The target is the chloroplastic peptide methionine sulfoxide reductase A4 of Arabidopsis thaliana.

Target sequence: MNNLFNRLGFGSRPQAQADPSSAAIAQGPDDDVPSSGQQFAQFGAGCFWGVELAYQRVPGVTKTEVGYSHGIVHNPSYEDVCTGTTGHNEVVRVQYDPKECSFESLLDVFWNRHDPTTLNRQGGDVGTQYRSGIYYYTDEQERIAREAVEKQQKILNKRIVTEILPATKFYRAENYHQQYLAKGGRMGLRQSAEKGCKDPIRCYG

Starting nanobody, numbered sequentially along the chain: QVQLVESGGGLVQVGGSLRLSCVVSGSFYENDRMGWYRQAPGKRREMVADISSDGIAAYAGSVKGRFTISRDNAKKTSYLQMNNVKPEDTGVYYCRLIGVYEYWGQGTQVTVSS

Predicted structure:
Amino acid sequence: MNNLFNRLGFGSRPQAQADPSSAAIAQGPDDDVPSSGQQFAQFGAGCFWGVELAYQRVPGVTKTEVGYSHGIVHNPSYEDVCTGTTGHNEVVRVQYDPKECSFESLLDVFWNRHDPTTLNRQGGDVGTQYRSGIYYYTDEQERIAREAVEKQQKILNKRIVTEILPATKFYRAENYHQQYLAKGGRMGLRQSAEKGCKDPIRCYG
Amino acid sequence: QVQLVESGGGLVQVGGSLRLSCVVSGSFYENDRMGWYRQAPGKRREMVADISSDGIAAYAGSVKGRFTISRDNAKKTSYLQMNNVKPEDTGVYYCRLIGVYEYWGQGTQVTVSS
Repeated sequence: MNNLFNRLGFGSRPQAQADPSSAAIAQGPDDDVPSSGQQFAQFGAGCFWGVELAYQRVPGVTKTEVGYSHGIVHNPSYEDVCTGTTGHNEVVRVQYDPKECSFESLLDVFWNRHDPTTLNRQGGDVGTQYRSGIYYYTDEQERIAREAVEKQQKILNKRIVTEILPATKFYRAENYHQQYLAKGGRMGLRQSAEKGCKDPIRCYG
Repeated sequence: QVQLVESGGGLVQVGGSLRLSCVVSGSFYENDRMGWYRQAPGKRREMVADISSDGIAAYAGSVKGRFTISRDNAKKTSYLQMNNVKPEDTGVYYCRLIGVYEYWGQGTQVTVSS
């Protein structure tokens, strides 16, 4: 199929492409659509269990999902990601109402939830899947994120290693990972996801 | 200000080898990830490999076992060793630097001939 015919207004046939490779799919944009009037934001800040609980507690956050993103393997499992060789990060995708919750306030959670100066690790969790990342869905989010890094760097004594990238395809993690700490974690002791809750988060229960 | 310059592209026979280099000039943050991407005519640009600042690599399935990514932070350089090349490896190869900011090179052509 010749793309010149599309330029001349003949039909709306997409350009003739071979099927994208597994890497092209994984690195493609996150095409999922948030609920009407809401936005997505996506963050990597170490193990996604505690990160998700922190965002569940934010007023104006309407949905959270944990998953894998920013690697080159299509449809990775948790076990695949744990090898450290897929390039995928553990991430939380946050849906929020921008009338109630600013992207800046989501970044405040991000900065306070983890150490953004530790390369490919968060506490005792070591691996590229535990890297610090801000993954944006809009040009405005990108601008805000970059300004926030500059401001945060003035506060911190060590170099920030956070990556800032467009959000790529989001691979939802297995159901048992979703809202893990709110469901009780490993110990079966539920941690409140109530909005505004300030209880310390116990990452493994 | 930050510029990435790829080199080492050209014509290579099926089954042959080629080594691509990407030199970073200007500000270089040793903590940034480095990647190699390729684009064949009529296809989307795809990642073929990336490497973290501490040397952890990830590969696309189509190149795993044949290509090796490496980096030399002292030389501000990333390398892509392409072995056992196939006709489908033909395309423009771009390097990328990924951190707080991202940068792309201008690309180098690789053509695999029979």

Every structure and every effect on binding here is a computer prediction, and none has been measured.

We begin with Asp54Tyr in the binder's CDR2, where the aspartate rests against the target's Leu119 and hydrogen-bonds to its Asn120. The predicted change in binding is a large decrease. The model cannot place this candidate reliably, so we have no new contacts to read, but a bulky ring is probably a poor substitute for a short polar group here.

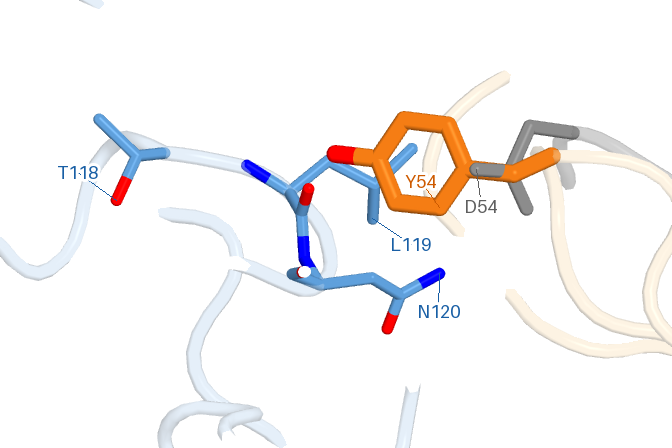
Asp54Tyr on the earlier pose, with the old side chain in gray, the new one in orange, and target Thr118, Leu119 and Asn120 in blue. Throughout, dashed lines are the polar contacts of just the one model drawn; only those that persist from model to model count as bonds in the text.

Next comes Asn31Asp/Ile98Val. Asn31 in CDR1 touches the target's Val161, and Ile98 in CDR3 touches its Leu165. In simulations, this candidate binds about as favorably as the parent sequence, our best design so far, which we keep. Val98 still reaches Leu165, while Asp31 keeps Val161, adds Leu119 and forms a salt bridge with target Arg159, as does binder Asp32. But Asp54 loses its hydrogen bond and binder Ala58 leaves target Ile72, so gains and losses may cancel.

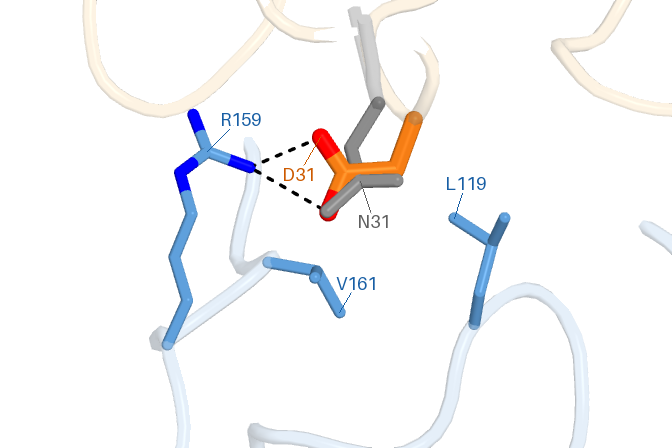
Asn31Asp with target Leu119, Arg159 and Val161.

Asp54Val returns to the aspartate that contacts Leu119 and Asn120. The model marks it as strongly affinity-lowering and finds no dependable pose. Since a small hydrophobic residue fares like a large aromatic one, size alone is an unlikely explanation. The carboxylate and its bond to Asn120 probably matter.

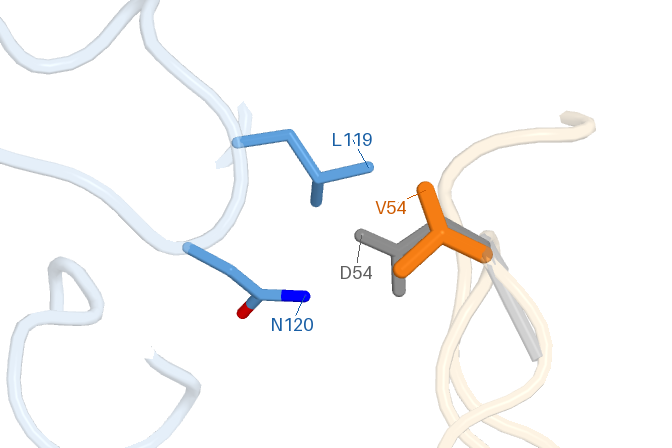
Asp54Val on the earlier pose, with target Leu119 and Asn120.

Now consider Asn31Val/Ile98Val, again replacing the residues that touch Val161 and Leu165. Predicted binding moves sharply downward, and the placement is uncertain. This differs from the earlier pair only in having valine instead of aspartate at 31, which suggests that the position needs a polar group near Arg159. We have not seen Ile98Val alone.

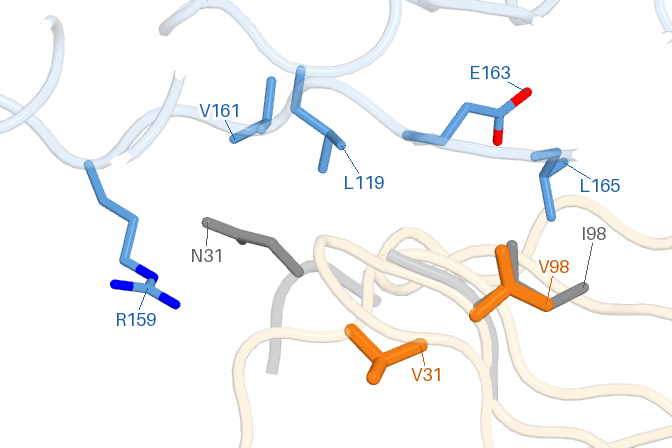
Asn31Val/Ile98Val on the earlier pose, with target Leu119, Arg159, Val161 and Leu165.

Ser53Leu/Ile56His changes two CDR2 residues. The serine just grazes target Leu119, and the isoleucine lies against target Thr128. The prediction classes this candidate as affinity-reducing. Leu53 now makes fuller contact with Leu119 and His56 still meets Thr128, so the contacts do not explain the drop, and we cannot assign it to either mutation.

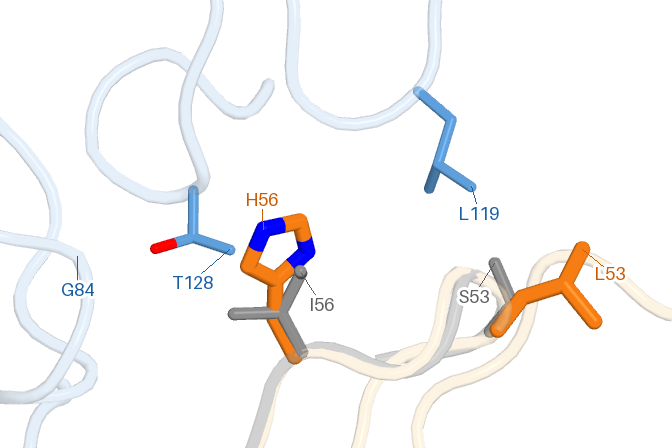
Ser53Leu/Ile56His with target Gly84, Leu119 and Thr128.

Over in CDR3, Glu102Tyr replaces a glutamate that only brushes the target's Leu165. The computed effect on binding is a large decrease. No trustworthy complex emerges, and so light an original contact does little to tell us why.

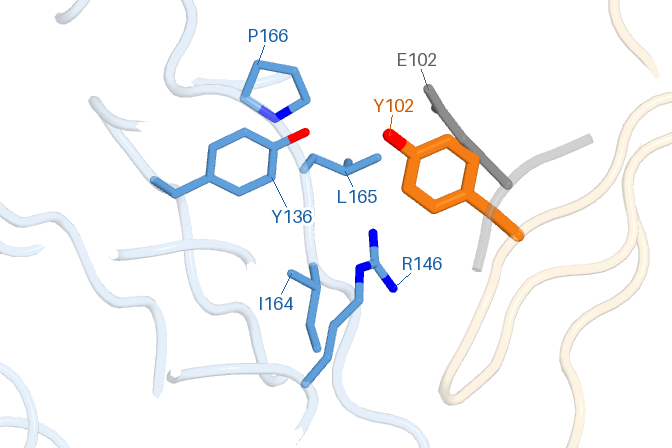
Glu102Tyr with target Tyr136, Arg146, Ile164, Leu165 and Pro166.

Glu102Val puts a small, branched side chain at that same glancing contact with Leu165. The simulated candidate binds far less favorably than the parent sequence, again without a settled pose. Bulk, then, is unlikely to be the whole problem.

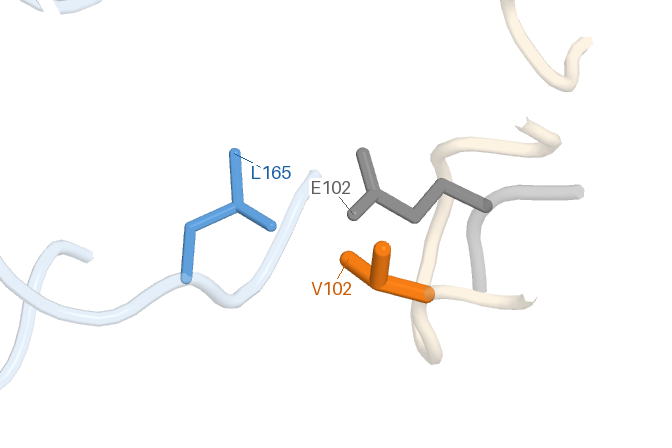
Glu102Val with target Leu165.

One residue back, Tyr101Phe removes the hydroxyl from a binder ring that leans on Arg146, in a target helix. It is predicted to lower affinity greatly, and the model loses confidence in the pose. Because the ring remains, we can infer that the hydroxyl does useful polar work.

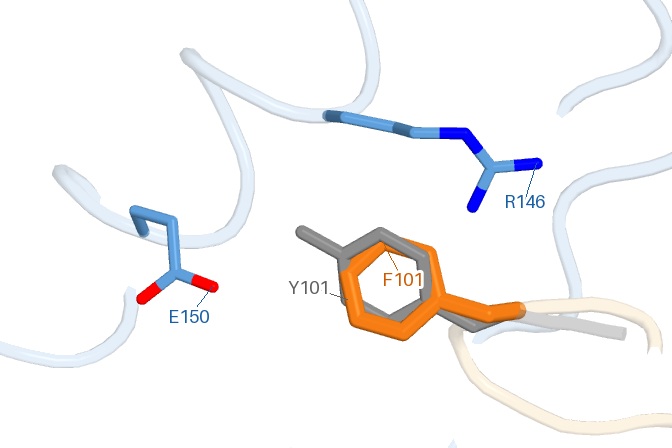
Tyr101Phe on the earlier pose, with target Arg146 and Glu150.

With Glu102Met, the glutamate skimming Leu165 gives way to a flexible, uncharged chain of similar length. According to the model, binding falls steeply, with no reliable placement. Three differently shaped replacements all remove the negative charge, so that charge may be what counts, although we see no salt bridge to confirm it.

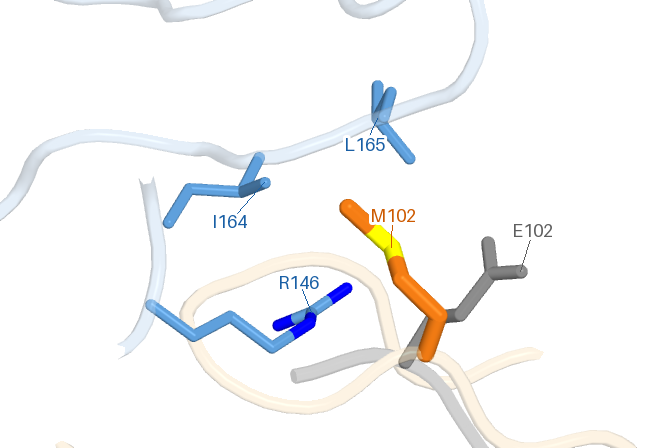
Glu102Met on the earlier pose, with target Arg146, Ile164 and Leu165.

Tyr29Phe takes the hydroxyl off a CDR1 ring that rests on the target's Arg159. This candidate is classed as affinity-enhancing in the prediction and becomes the parent sequence. Phe29 has no persistent target contact, and its neighbor Phe28 takes over at Arg159. Meanwhile, binder Asn31, Ile56 and Ala58 lose their packing against Val161, Thr128 and Ile72, respectively. The loop may sit more comfortably, but the contacts do not account for the gain.

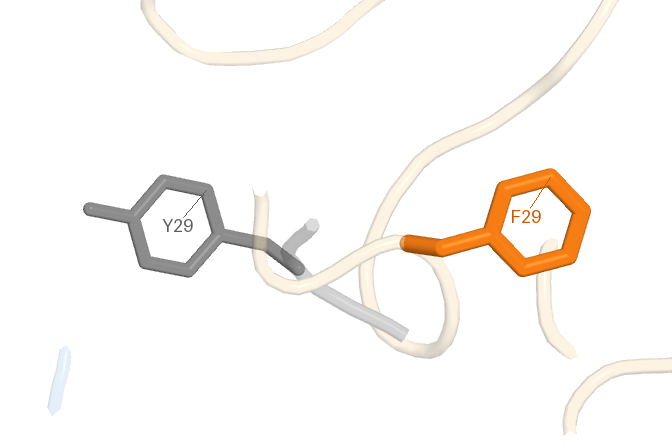
Tyr29Phe, with the old binder laid onto the new pose and no target residue near enough to draw.

In this background we try Asn31Thr, where the asparagine now only skims Leu119 and Arg159. The predicted change in binding is an increase, and we carry the mutation forward. Thr31 packs against Leu119 and Val161 and hydrogen-bonds to Arg159. Threonine plausibly suits this mixed surface by offering a methyl to the hydrophobic residues and a hydroxyl, which valine lacks, to the arginine.

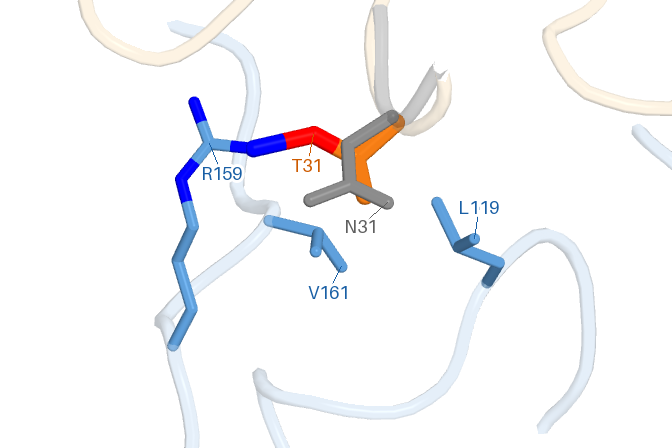
Asn31Thr with target Leu119, Arg159 and Val161.

Then we have Tyr59Gln/Val100Tyr. Tyr59 in CDR2 lightly touches target Ile72 and Thr85. Val100 in CDR3 sits against target Val149, while its backbone hydrogen-bonds to Arg146 and to the backbone of Thr162. In simulations, the pair binds much less favorably than the parent sequence and has no convincing pose. A large ring could disturb those backbone bonds, but either mutation might be responsible.

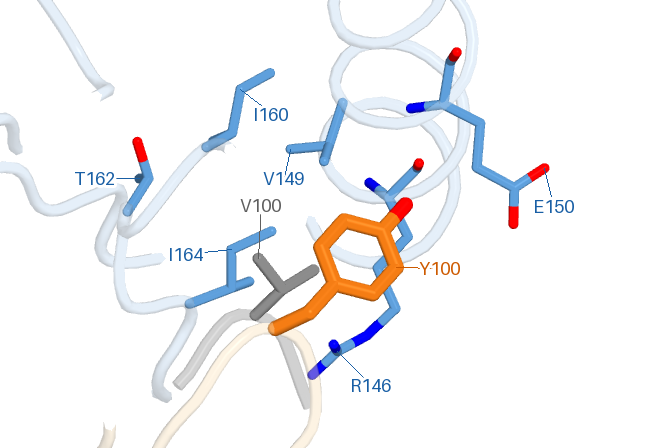
Val100Tyr on the earlier pose, with target Arg146, Val149 and Thr162.

Ser53Asp/Gly99Glu introduces two negative charges. Binder Ser53 at this point hydrogen-bonds to Asn120, and Gly99 in CDR3 makes a backbone-to-backbone bond with Ile164, in a target strand. The model rates the pair as strongly affinity-lowering and cannot position it with confidence. Glu99 might crowd the strand near the target's own Glu163, or Asp53 might repel its neighbor Asp54. We cannot separate the two.

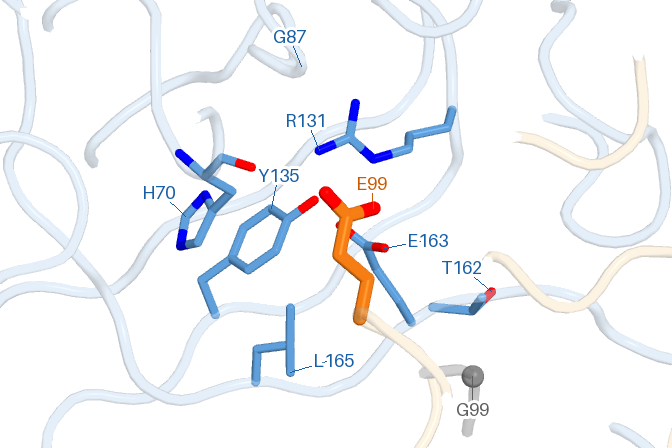
Gly99Glu on the earlier pose, with target Arg131, Thr162, Glu163 and Leu165.

Thr31Glu replaces the threonine that touches Leu119 and Val161 and bonds to Arg159. Modelled binding moves downward, so threonine stays. Glu31 forms a salt bridge with Arg159 and keeps Leu119, but it gives up Val161, and binder Ala60 loses contact with Ile72. The shorter aspartate managed both the salt bridge and Val161, so glutamate is probably too long for this spot.

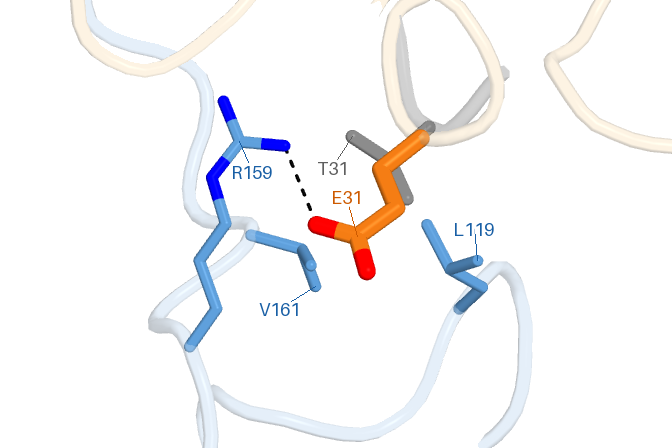
Thr31Glu with target Leu119, Arg159 and Val161.

In Phe28Tyr/Ser53Gly, we alter the CDR1 ring lying on Arg159 and the CDR2 serine bonded to Asn120. The computed classification is affinity-enhancing, and this becomes the parent sequence. Tyr28 has no lasting target contact, and Gly53 only grazes Leu119. Instead, Phe29 moves onto Arg159 and Asp54 packs against Leu119, while Ala60 leaves Ile72. The benefit may come from letting neighboring residues settle, though neither mutation can claim it alone.

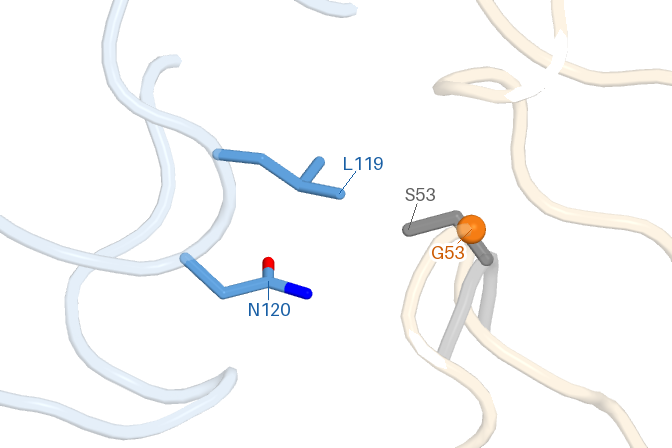
Ser53Gly with target Leu119 and Asn120.

Val100Tyr now appears by itself, replacing the valine that touches Val149 and makes backbone bonds to Arg146 and Thr162. The predicted effect on binding is a decrease, so we keep valine. Tyr100 retains all those contacts, adds packing against target Arg159, Ile160 and Ile164, and hydrogen-bonds to Arg159. Binder Tyr101 also gains contact with Glu150, while framework Met47 loses the target's Gln27. The longer contact list does not explain the result, though accommodating the ring may shift the binder unfavorably.

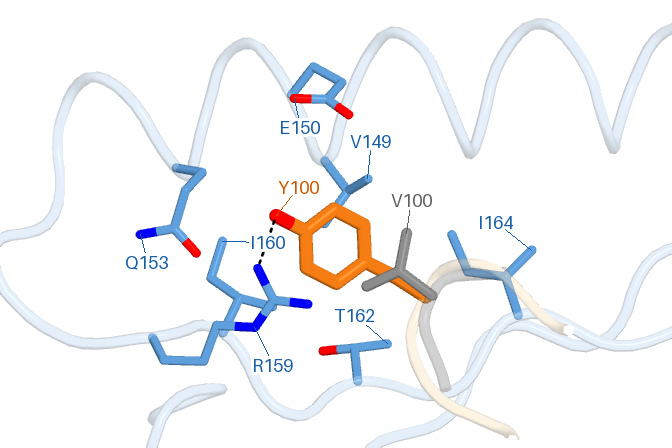
Val100Tyr with target Val149, Arg159, Ile160, Thr162 and Ile164.

The best design overall therefore carries Phe28Tyr/Tyr29Phe/Asn31Thr/Ser53Gly. It is predicted to bind far better than the starting nanobody, and the model is confident in its interface.

Final sequence: QVQLVESGGGLVQVGGSLRLSCVVSGSYFETDRMGWYRQAPGKRREMVADISGDGIAAYAGSVKGRFTISRDNAKKTSYLQMNNVKPEDTGVYYCRLIGVYEYWGQGTQVTVSS

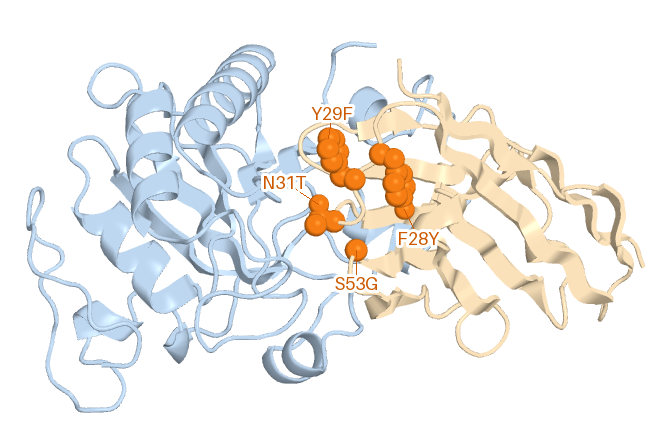
The final complex, with the target in pale blue, the binder in pale orange and the side chains that differ from the start as orange spheres.

So what does this target want? The predictions favor leaving the binder's CDR3 intact, with Gly99 and a compact Val100 making backbone bonds to target Ile164, Thr162 and Arg146. Beside them, Ile98 and Glu102 lie against Leu165. Tyr101 rests on Arg146 and, in the final design, hydrogen-bonds to Glu150, which may explain the value of its hydroxyl.

In CDR1, they favor an aromatic ring against Arg159, supplied here by Phe29, and a small polar residue at 31, best of all threonine, touching Leu119 and Val161. In CDR2, they favor aspartate at 54 for Leu119 and Asn120, with glycine at 53 as part of its pairing with Tyr28. The remaining contacts are little tested: binder Arg33 forms a salt bridge with Glu163 despite the nearby target Arg131, Ile56 meets Thr128, and framework Glu46 and Met47 cover Ala24, Gln27 and Ile72.

The predictions argue against removing the acids at 54 and 102 or the hydroxyl at 101, against a long or purely hydrophobic side chain at 31, and against a bulky ring at 100. They also caution us against choosing a mutation just because it adds contacts.